# Fitting a minibinder to a HigA antidote protein

A phenylalanine sits on a helix of our target, a bacterial addiction module antidote protein of the HigA family. An isoleucine and a proline extend this oily patch, with glutamates and an arginine around it.

The target sequence: MNMHNPPHPGEFIESIYMEPHGISCRTLATHLGVAASTLNRVVKGKSAVTPEMALRLSKVLGRSPESWLSMQDNYELWQAKQKINLDNVQPIDLHAA

The starting minibinder, 81 residues long: MTLQTLKNLYSAVLFYEKMISGVILPDELRVVEAKKRTIEAMIRRIEREGPTEASLERLDKHIAGLLIFLMNVRKAAKAAQ

Predicted structure:
């Protein structure tokens, strides 16, 4: 599924699971079994969702680990597309002659 | 992942929509309502026919897509202020 301007997974977590229910970063981190600072960096968009974190998020919040990881990848790809200049990058010819 | 956990996610997304309803423009609301109809039809079908891994994954993606649309609506409204 192609997504336009996908959010960092941290924004998704905050908007859906924390802000509406008044759940603090400390409380969620306790359920995830991680330090509050570790979760805070993810929520602020300063750290990526790693495979381990995706497994923890899946257990605690639901959604598959793959869904969490793909959200991270989509975010990073979109961000890179906004900044990168590929004018000098050329395809390689892999056909044998 | 179960249908119930996805229904809980959908309820959370609907709560988010309500929280930001004041900034959703009419054209955007039409898109939101269309996405909700699709999601609700998918839920009814899974309830009728039973879940499969593929059907639950598809539902998860649609629910997440609605939230992402809503988050982008909120961001655009903030940028216009």
């Amino acid at each position: 599924m192609n997504m336009h301007n996908p959010p960092h997974p941290g924004e998704f977590i905050e908007s859906i699971y924390m802000e509406p229910h008044g759940i603090s970063c400390r409380t969620l981190a306790t359920h995830l079994g991680v330090a509050a600072s570790t979760l805070n960096r993810v929520v602020k968009g300063k750290s990526a969702v790693t495979p381990e974190m995706a497994l923890r998020l899946s257990k605690v919040l639901g959604r598959s680990p793959e869904s969490w990881l793909s959200m991270q990848d989509n975010y990073e790809l979109w961000q890179a597309k906004q900044k990168i200049n590929l004018d000098n990058v050329q395809p390689i010819d892999l056909h044998a002659a | 992942m179960t249908l119930q956990t996805l229904k809980n996610l959908y309820s959370a997304v609907l709560f988010y929509e309500k929280m930001i309803s004041g900034v959703i423009l009419p054209d955007e609301l039409r898109v939101v309502e269309a996405k909700k109809r699709t999601i609700e039809a998918m839920i009814r079908r899974i309830e009728r026919e039973g879940p499969t891994e593929a059907s639950l994954e598809r539902l998860d993606k649609h629910i997440a897509g609605l939230l992402i649309f809503l988050m982008n609506v909120r961001k655009a409204a903030k940028a216009a202020q």

Every structure and outcome here is computed rather than measured, with binding predicted by scoring modelled interfaces.

The binder meets the target through its first and third helices. Each candidate mutates the best design so far and is compared with it. Residues belong to the binder unless identified as the target's.

## 1. Positions 12 and 71

The first candidate puts methionine in place of Ala12, which touches the target's Ile16, and asparagine in place of Met71, which lies against the target's Pro7, Glu11 and Phe12.

Predicted affinity falls, and the model finds no reliable binding arrangement. Short, polar asparagine may cover that patch poorly, though either mutation could be responsible.

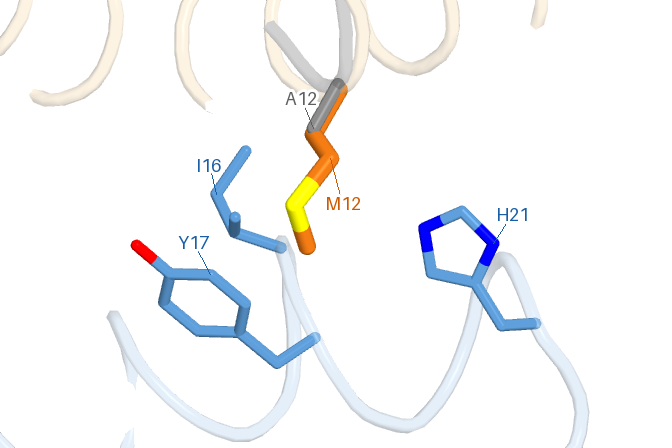
Methionine (orange) in place of Ala12 (gray), overlaid on the earlier pose near the target's Ile16, Tyr17 and His21 (blue). Each close-up shows one of several predicted models, with close polar atoms joined by dashes; the text follows the consensus of the predictions, so the two can differ.

## 2. Positions 15 and 72

Lysine goes in place of both Phe15, which rests on the target's Pro20, and Asn72, which hydrogen-bonds to the backbone of the target's His4.

The candidate underperforms in silico, and its placement is uncertain. Losing a ring against proline is one plausible cost.

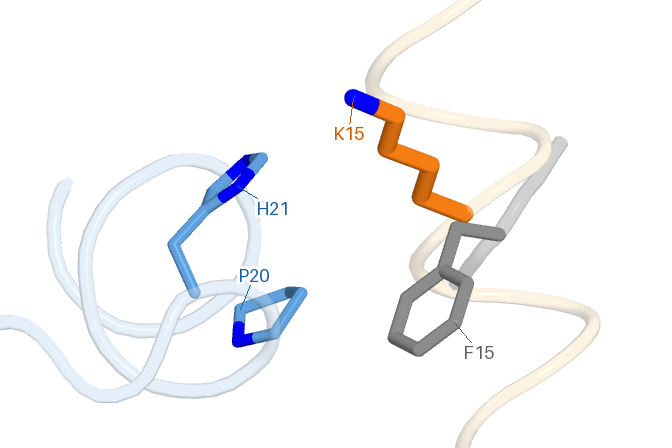
Lysine in place of Phe15, near the target's Pro20 and His21.

## 3. Positions 12 and 72

Here asparagine stands in place of Ala12, beside the target's Ile16, and arginine in place of Asn72, the partner of the target's His4 backbone.

Predicted affinity rises, and both mutations carry forward. Asn12 still touches the target's Ile16, while Arg72 hydrogen-bonds to the backbone of the target's His4 and Asn5. Met1 also gains contact with the target's Ser64. Arginine's reach and multiple donors may suit exposed loop backbone, but the mutations share the credit.

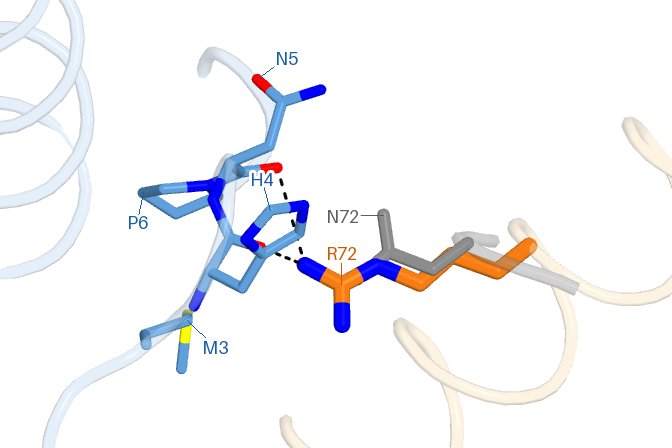
Arginine in place of Asn72, beside the target's Met3, His4, Asn5 and Pro6.

## 4. Positions 1 and 60

This candidate has leucine in place of Met1, a loop residue touching the target's Arg63 and Ser64, and tyrosine in place of Asp60. That aspartate forms a salt bridge with the target's Arg63 and a hydrogen bond with its Ser67.

It scores far below the best design so far, with no dependable pose. Trading a charge partner for a bulky neutral ring is the likelier cause.

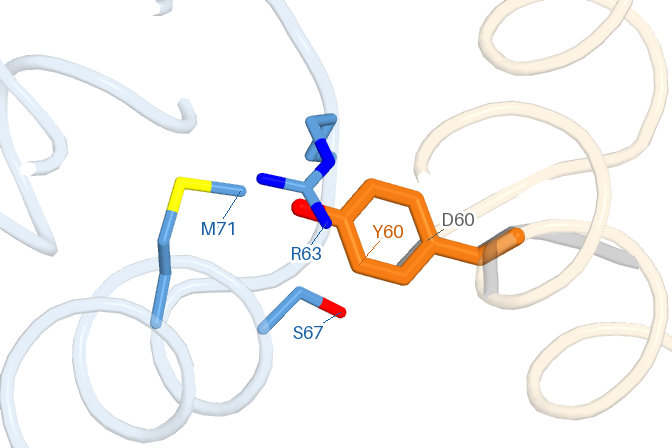
Tyrosine in place of Asp60, overlaid on the earlier pose near the target's Arg63, Ser67 and Met71.

## 5. Positions 1 and 71

Next comes arginine in place of Met1, by the target's Arg63 and Ser64, with asparagine in place of Met71, which covers the target's Pro7, Glu11, Phe12 and Ser15.

Predicted affinity falls sharply, and the docking becomes uncertain. Asparagine is again a suspect, although the new arginine could also repel the target's Arg63.

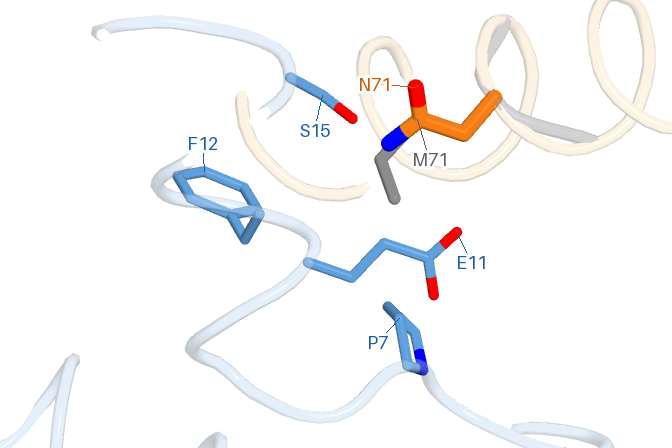
Asparagine in place of Met71, overlaid on the earlier pose near the target's Pro7, Glu11, Phe12 and Ser15.

## 6. Position 74

Glutamine in place of Arg74 changes the residue that forms a salt bridge with the target's Glu19.

This mutation alone underperforms heavily in silico, leaving no convincing complex. Glutamine is shorter and neutral, suggesting that the charge pair helps anchor the third helix.

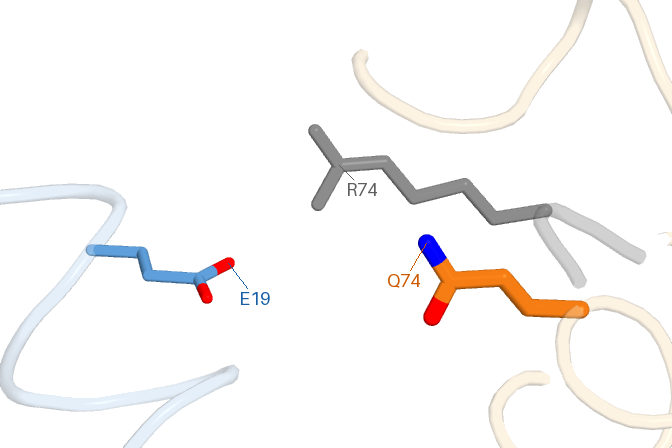
Glutamine in place of Arg74, near the target's Glu19.

## 7. Positions 9 and 19

The first helix receives phenylalanine in place of Leu9, which touches the target's Arg63, and in place of Met19, which touches the target's Pro20.

The pair scores above the best design so far and is kept. Phe9 reaches the target's Phe12 and Ile16 as well as Arg63, and Phe19 spans the target's Glu19 and Pro20. The broad rings probably bury more nonpolar surface, though their separate contributions are unknown.

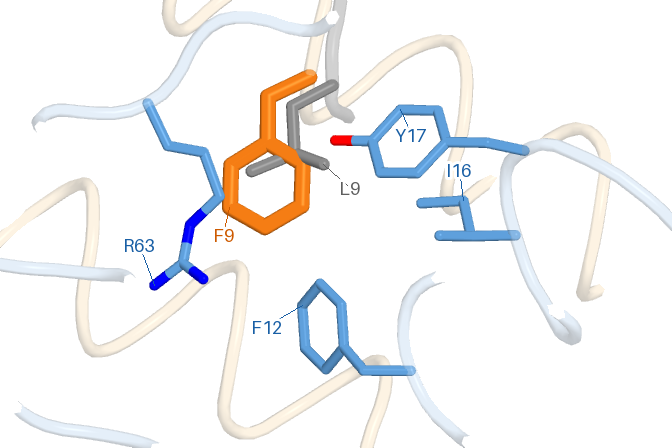
Phenylalanine in place of Leu9, among the target's Phe12, Ile16, Tyr17 and Arg63.

## 8. Positions 9 and 75

Leucine returns in place of Phe9, which contacts the target's Phe12, Ile16 and Arg63. Glutamine goes in place of Lys75, the salt-bridge partner of the target's Glu11.

Predicted affinity falls. Leu9 keeps only the target's Arg63, and Gln75 has no lasting contact, while Arg72 now packs against the target's Asn5. Reduced packing or the missing charge pair could account for the drop.

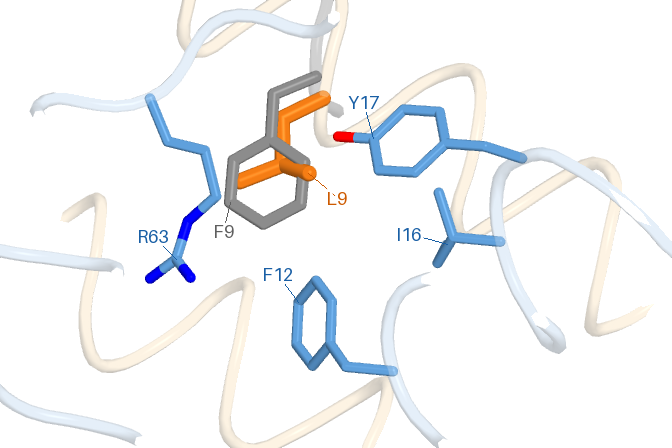
Leucine in place of Phe9, near the target's Phe12, Ile16, Tyr17 and Arg63.

## 9. Positions 9 and 71

Valine in place of Phe9 accompanies tryptophan in place of Met71. Both old residues touch the target's Phe12, from different helices.

In silico, the candidate underperforms. Val9 meets only the target's Gly62 and Arg63. Trp71 trades the target's Ser15 for Ile16, as does Tyr16, while Asn12 and Val13 lose that isoleucine. Valine may be too short, or the large indole may disturb its neighbours.

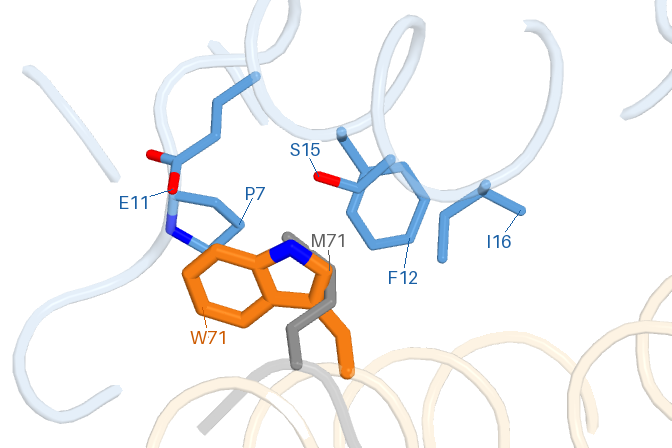
Tryptophan in place of Met71, against the target's Pro7, Glu11, Phe12, Ser15 and Ile16.

## 10. Position 15

Now lysine appears by itself in place of Phe15, whose ring lies against the target's Pro20 and His21.

It scores below the best design so far. Lys15 keeps the histidine but loses the proline. Asn12 gains a hydrogen bond to that histidine, yet Asp60 loses its bond to the target's Ser67, and Phe9 and Ala64 lose contacts too. The cost may come from a shift across the interface.

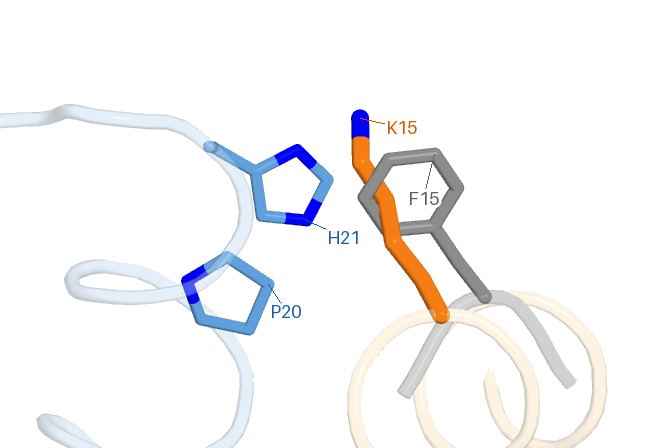
Lysine in place of Phe15, beside the target's Pro20 and His21.

## 11. Positions 67 and 74

Aspartate goes in place of Leu67, which presses on the target's Phe12 and Ile16, and proline in place of Arg74, paired with the target's Glu19.

Predicted affinity falls steeply, and no trustworthy pose emerges. Losing Arg74 could be enough, judging by candidate 6. Proline also disrupts helices, and aspartate brings charge to an oily surface.

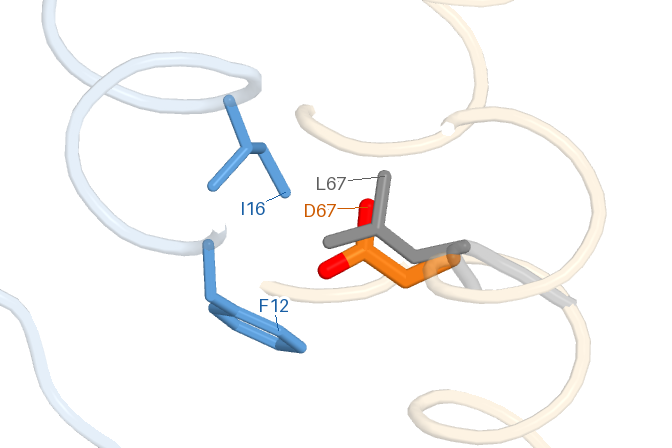
Aspartate in place of Leu67, overlaid on the earlier pose near the target's Phe12 and Ile16.

## 12. Position 67

Glycine in place of Leu67 removes a side chain that contacts the target's Phe12 and Ile16.

The candidate outperforms the best design so far by a wide margin in silico, so glycine stays. Gly67 only grazes those residues. Tyr16 and Met71 take up contact with the target's Ile16, while Phe9, Asn12 and Val13 give it up. Leucine may have been crowding the patch, though the contacts alone do not explain so large a gain.

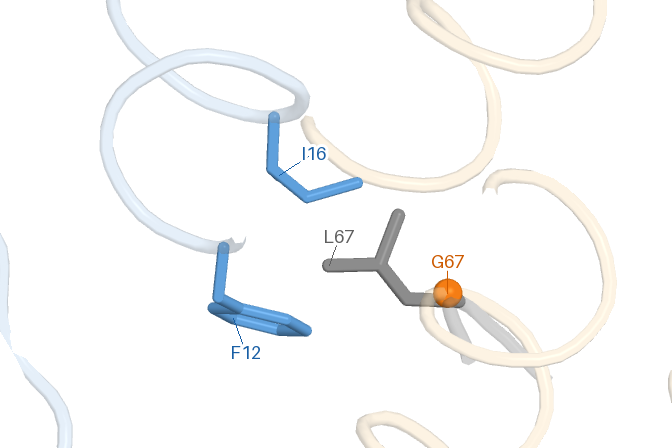
Glycine in place of Leu67, facing the target's Phe12 and Ile16.

## 13. Positions 15 and 19

This candidate has lysine in place of Phe15, on the target's Pro20 and His21, and methionine in place of Phe19, on the target's Glu19 and Pro20.

Predicted affinity holds about steady, and the phenylalanines remain. Both replacements preserve those contacts, and Asn12 adds a hydrogen bond to the target's His21. Unlike in candidate 10, Lys15 reaches the proline, perhaps helped by Gly67 or Met19. Long, flexible chains can apparently substitute for rings in this setting.

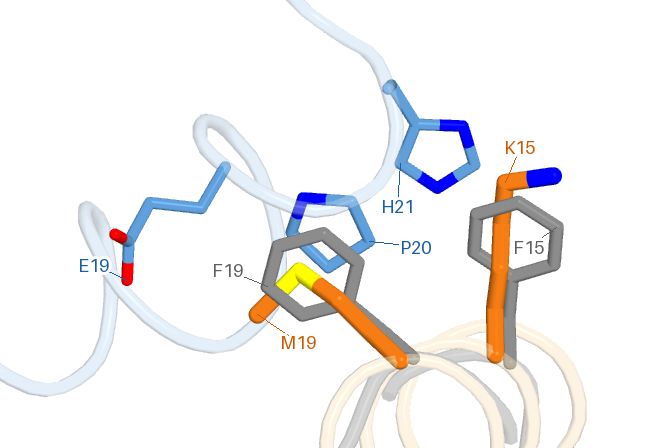
Lysine in place of Phe15 and methionine in place of Phe19, by the target's Glu19, Pro20 and His21.

## 14. Position 16

Tryptophan in place of Tyr16 enlarges a ring that touches the target's Ser15, Ile16 and Pro20.

The candidate scores below the best design so far. Trp16 keeps the same partners, and Asn12 even gains hydrogen bonds to the target's His21 and Ile16 backbone. The contacts leave this decline unexplained.

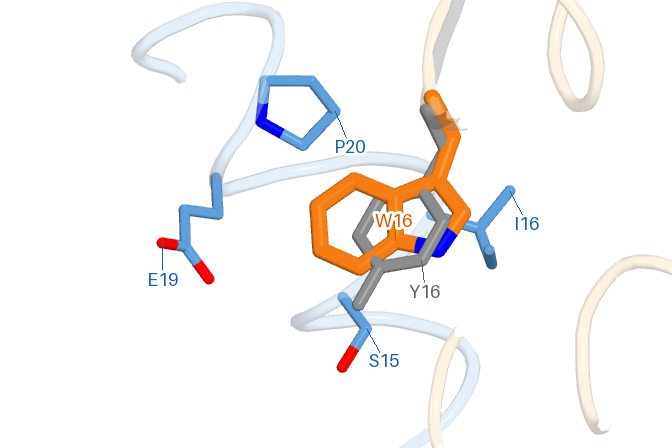
Tryptophan in place of Tyr16, against the target's Ser15, Ile16, Glu19 and Pro20.

## 15. Position 64

Lysine goes in place of Ala64, which just brushes the target's Phe12, Arg63 and Met71.

Predicted affinity falls a long way, and the model cannot place the binder with confidence. There is probably little room here, and lysine also brings positive charge toward the target's arginine.

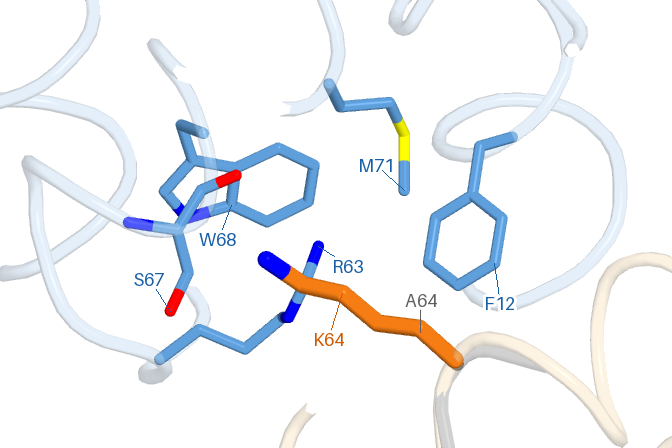
Lysine in place of Ala64, overlaid on the earlier pose among the target's Phe12, Arg63, Ser67, Trp68 and Met71.

## 16. Positions 19 and 75

Alanine stands in place of Phe19, which covers the target's Glu19 and Pro20, and aspartate in place of Lys75, which pairs with the target's Glu11.

The combination underperforms in silico. Ala19 makes no steady contact, and Asp75 sits near the like-charged glutamate. Arg72 forms a salt bridge with that glutamate, giving up the target's Met3 and His4. Lost packing and repulsion are both possible costs.

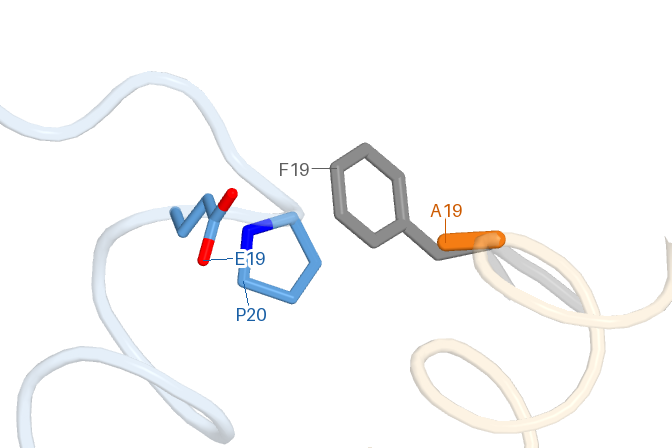
Alanine in place of Phe19, near the target's Glu19 and Pro20.

## 17. Position 75

Glutamate in place of Lys75 reverses the charge facing the target's Glu11.

Predicted affinity is essentially unchanged, and lysine stays. Arg72 again leaves the target's Met3 and His4 to pair with its Glu11, possibly offsetting the repulsion. This tolerance suggests that positions 9 and 19 mattered more than position 75 in candidates 8 and 16.

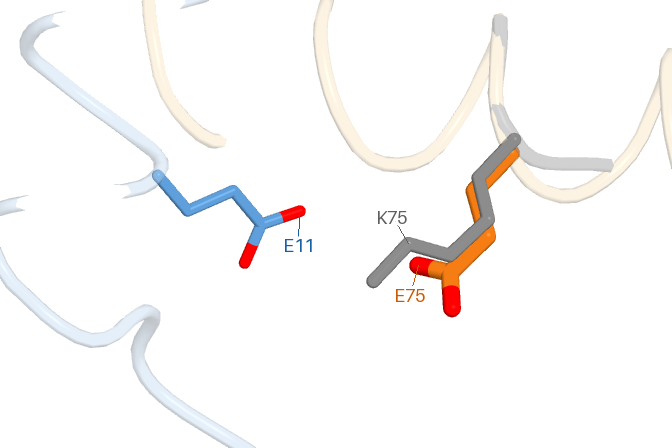
Glutamate in place of Lys75, near the target's Glu11.

## 18. Positions 9 and 60

Leucine goes in place of Phe9, now against the target's Phe12, Tyr17 and Arg63. Phenylalanine goes in place of Asp60, which bonds to the target's Arg63 and Ser67.

The candidate scores far below the best design so far. Leu9 loses the target's Tyr17, and Phe60 touches the aspartate's partners without a salt bridge or hydrogen bond. As in candidate 4, a ring seems a poor substitute for the carboxylate, though Leu9 may contribute.

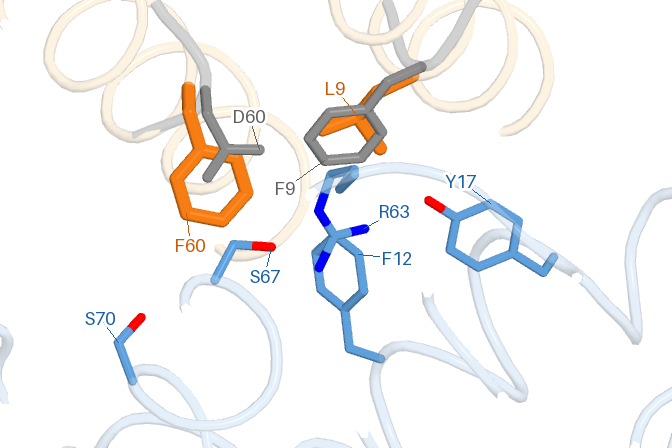
Leucine in place of Phe9 and phenylalanine in place of Asp60, near the target's Phe12, Tyr17, Arg63, Ser67 and Ser70.

## What this target wants

The best design overall is candidate 12, which carries Phe9, Asn12, Phe19, Gly67 and Arg72. It scores far above the start, with a confidently modelled interface.

Its sequence: MTLQTLKNFYSNVLFYEKFISGVILPDELRVVEAKKRTIEAMIRRIEREGPTEASLERLDKHIAGLGIFLMRVRKAAKAAQ

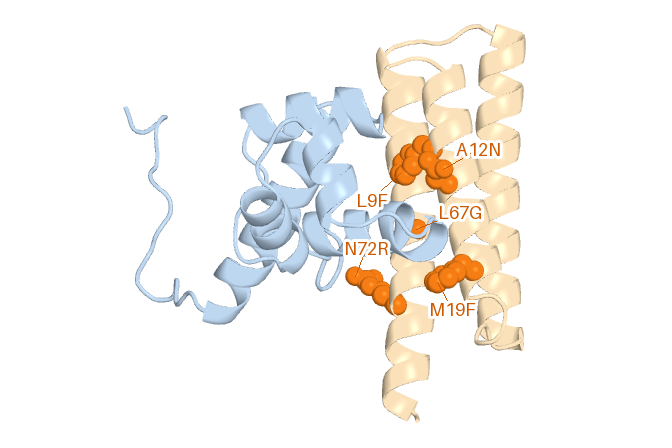
The final complex, with the target pale blue, the binder pale orange and side chains that differ from the start as orange spheres.

Around the target's Phe12 and Ile16, the predictions favor close nonpolar packing with room to settle. Phe9, Tyr16, Ile68 and Met71 supply the packing, while Gly67 and Ala64 stay small. Beside the target's Pro20, positions 15 and 19 suit rings or, in some settings, long flexible chains.

At the edges, the predictions favor Arg74 against the target's Glu19, Asp60 against its Arg63 and Ser67, and Arg72 along its His4 and Asn5 backbone. Position 75 is more forgiving.

The clearest predicted liabilities are removing Arg74, putting lysine at 64 and enlarging Tyr16 to tryptophan. Rings at 60, asparagine or tryptophan at 71, and smaller residues at 9 or alanine at 19 also look worth avoiding, though each is tested only alongside another mutation.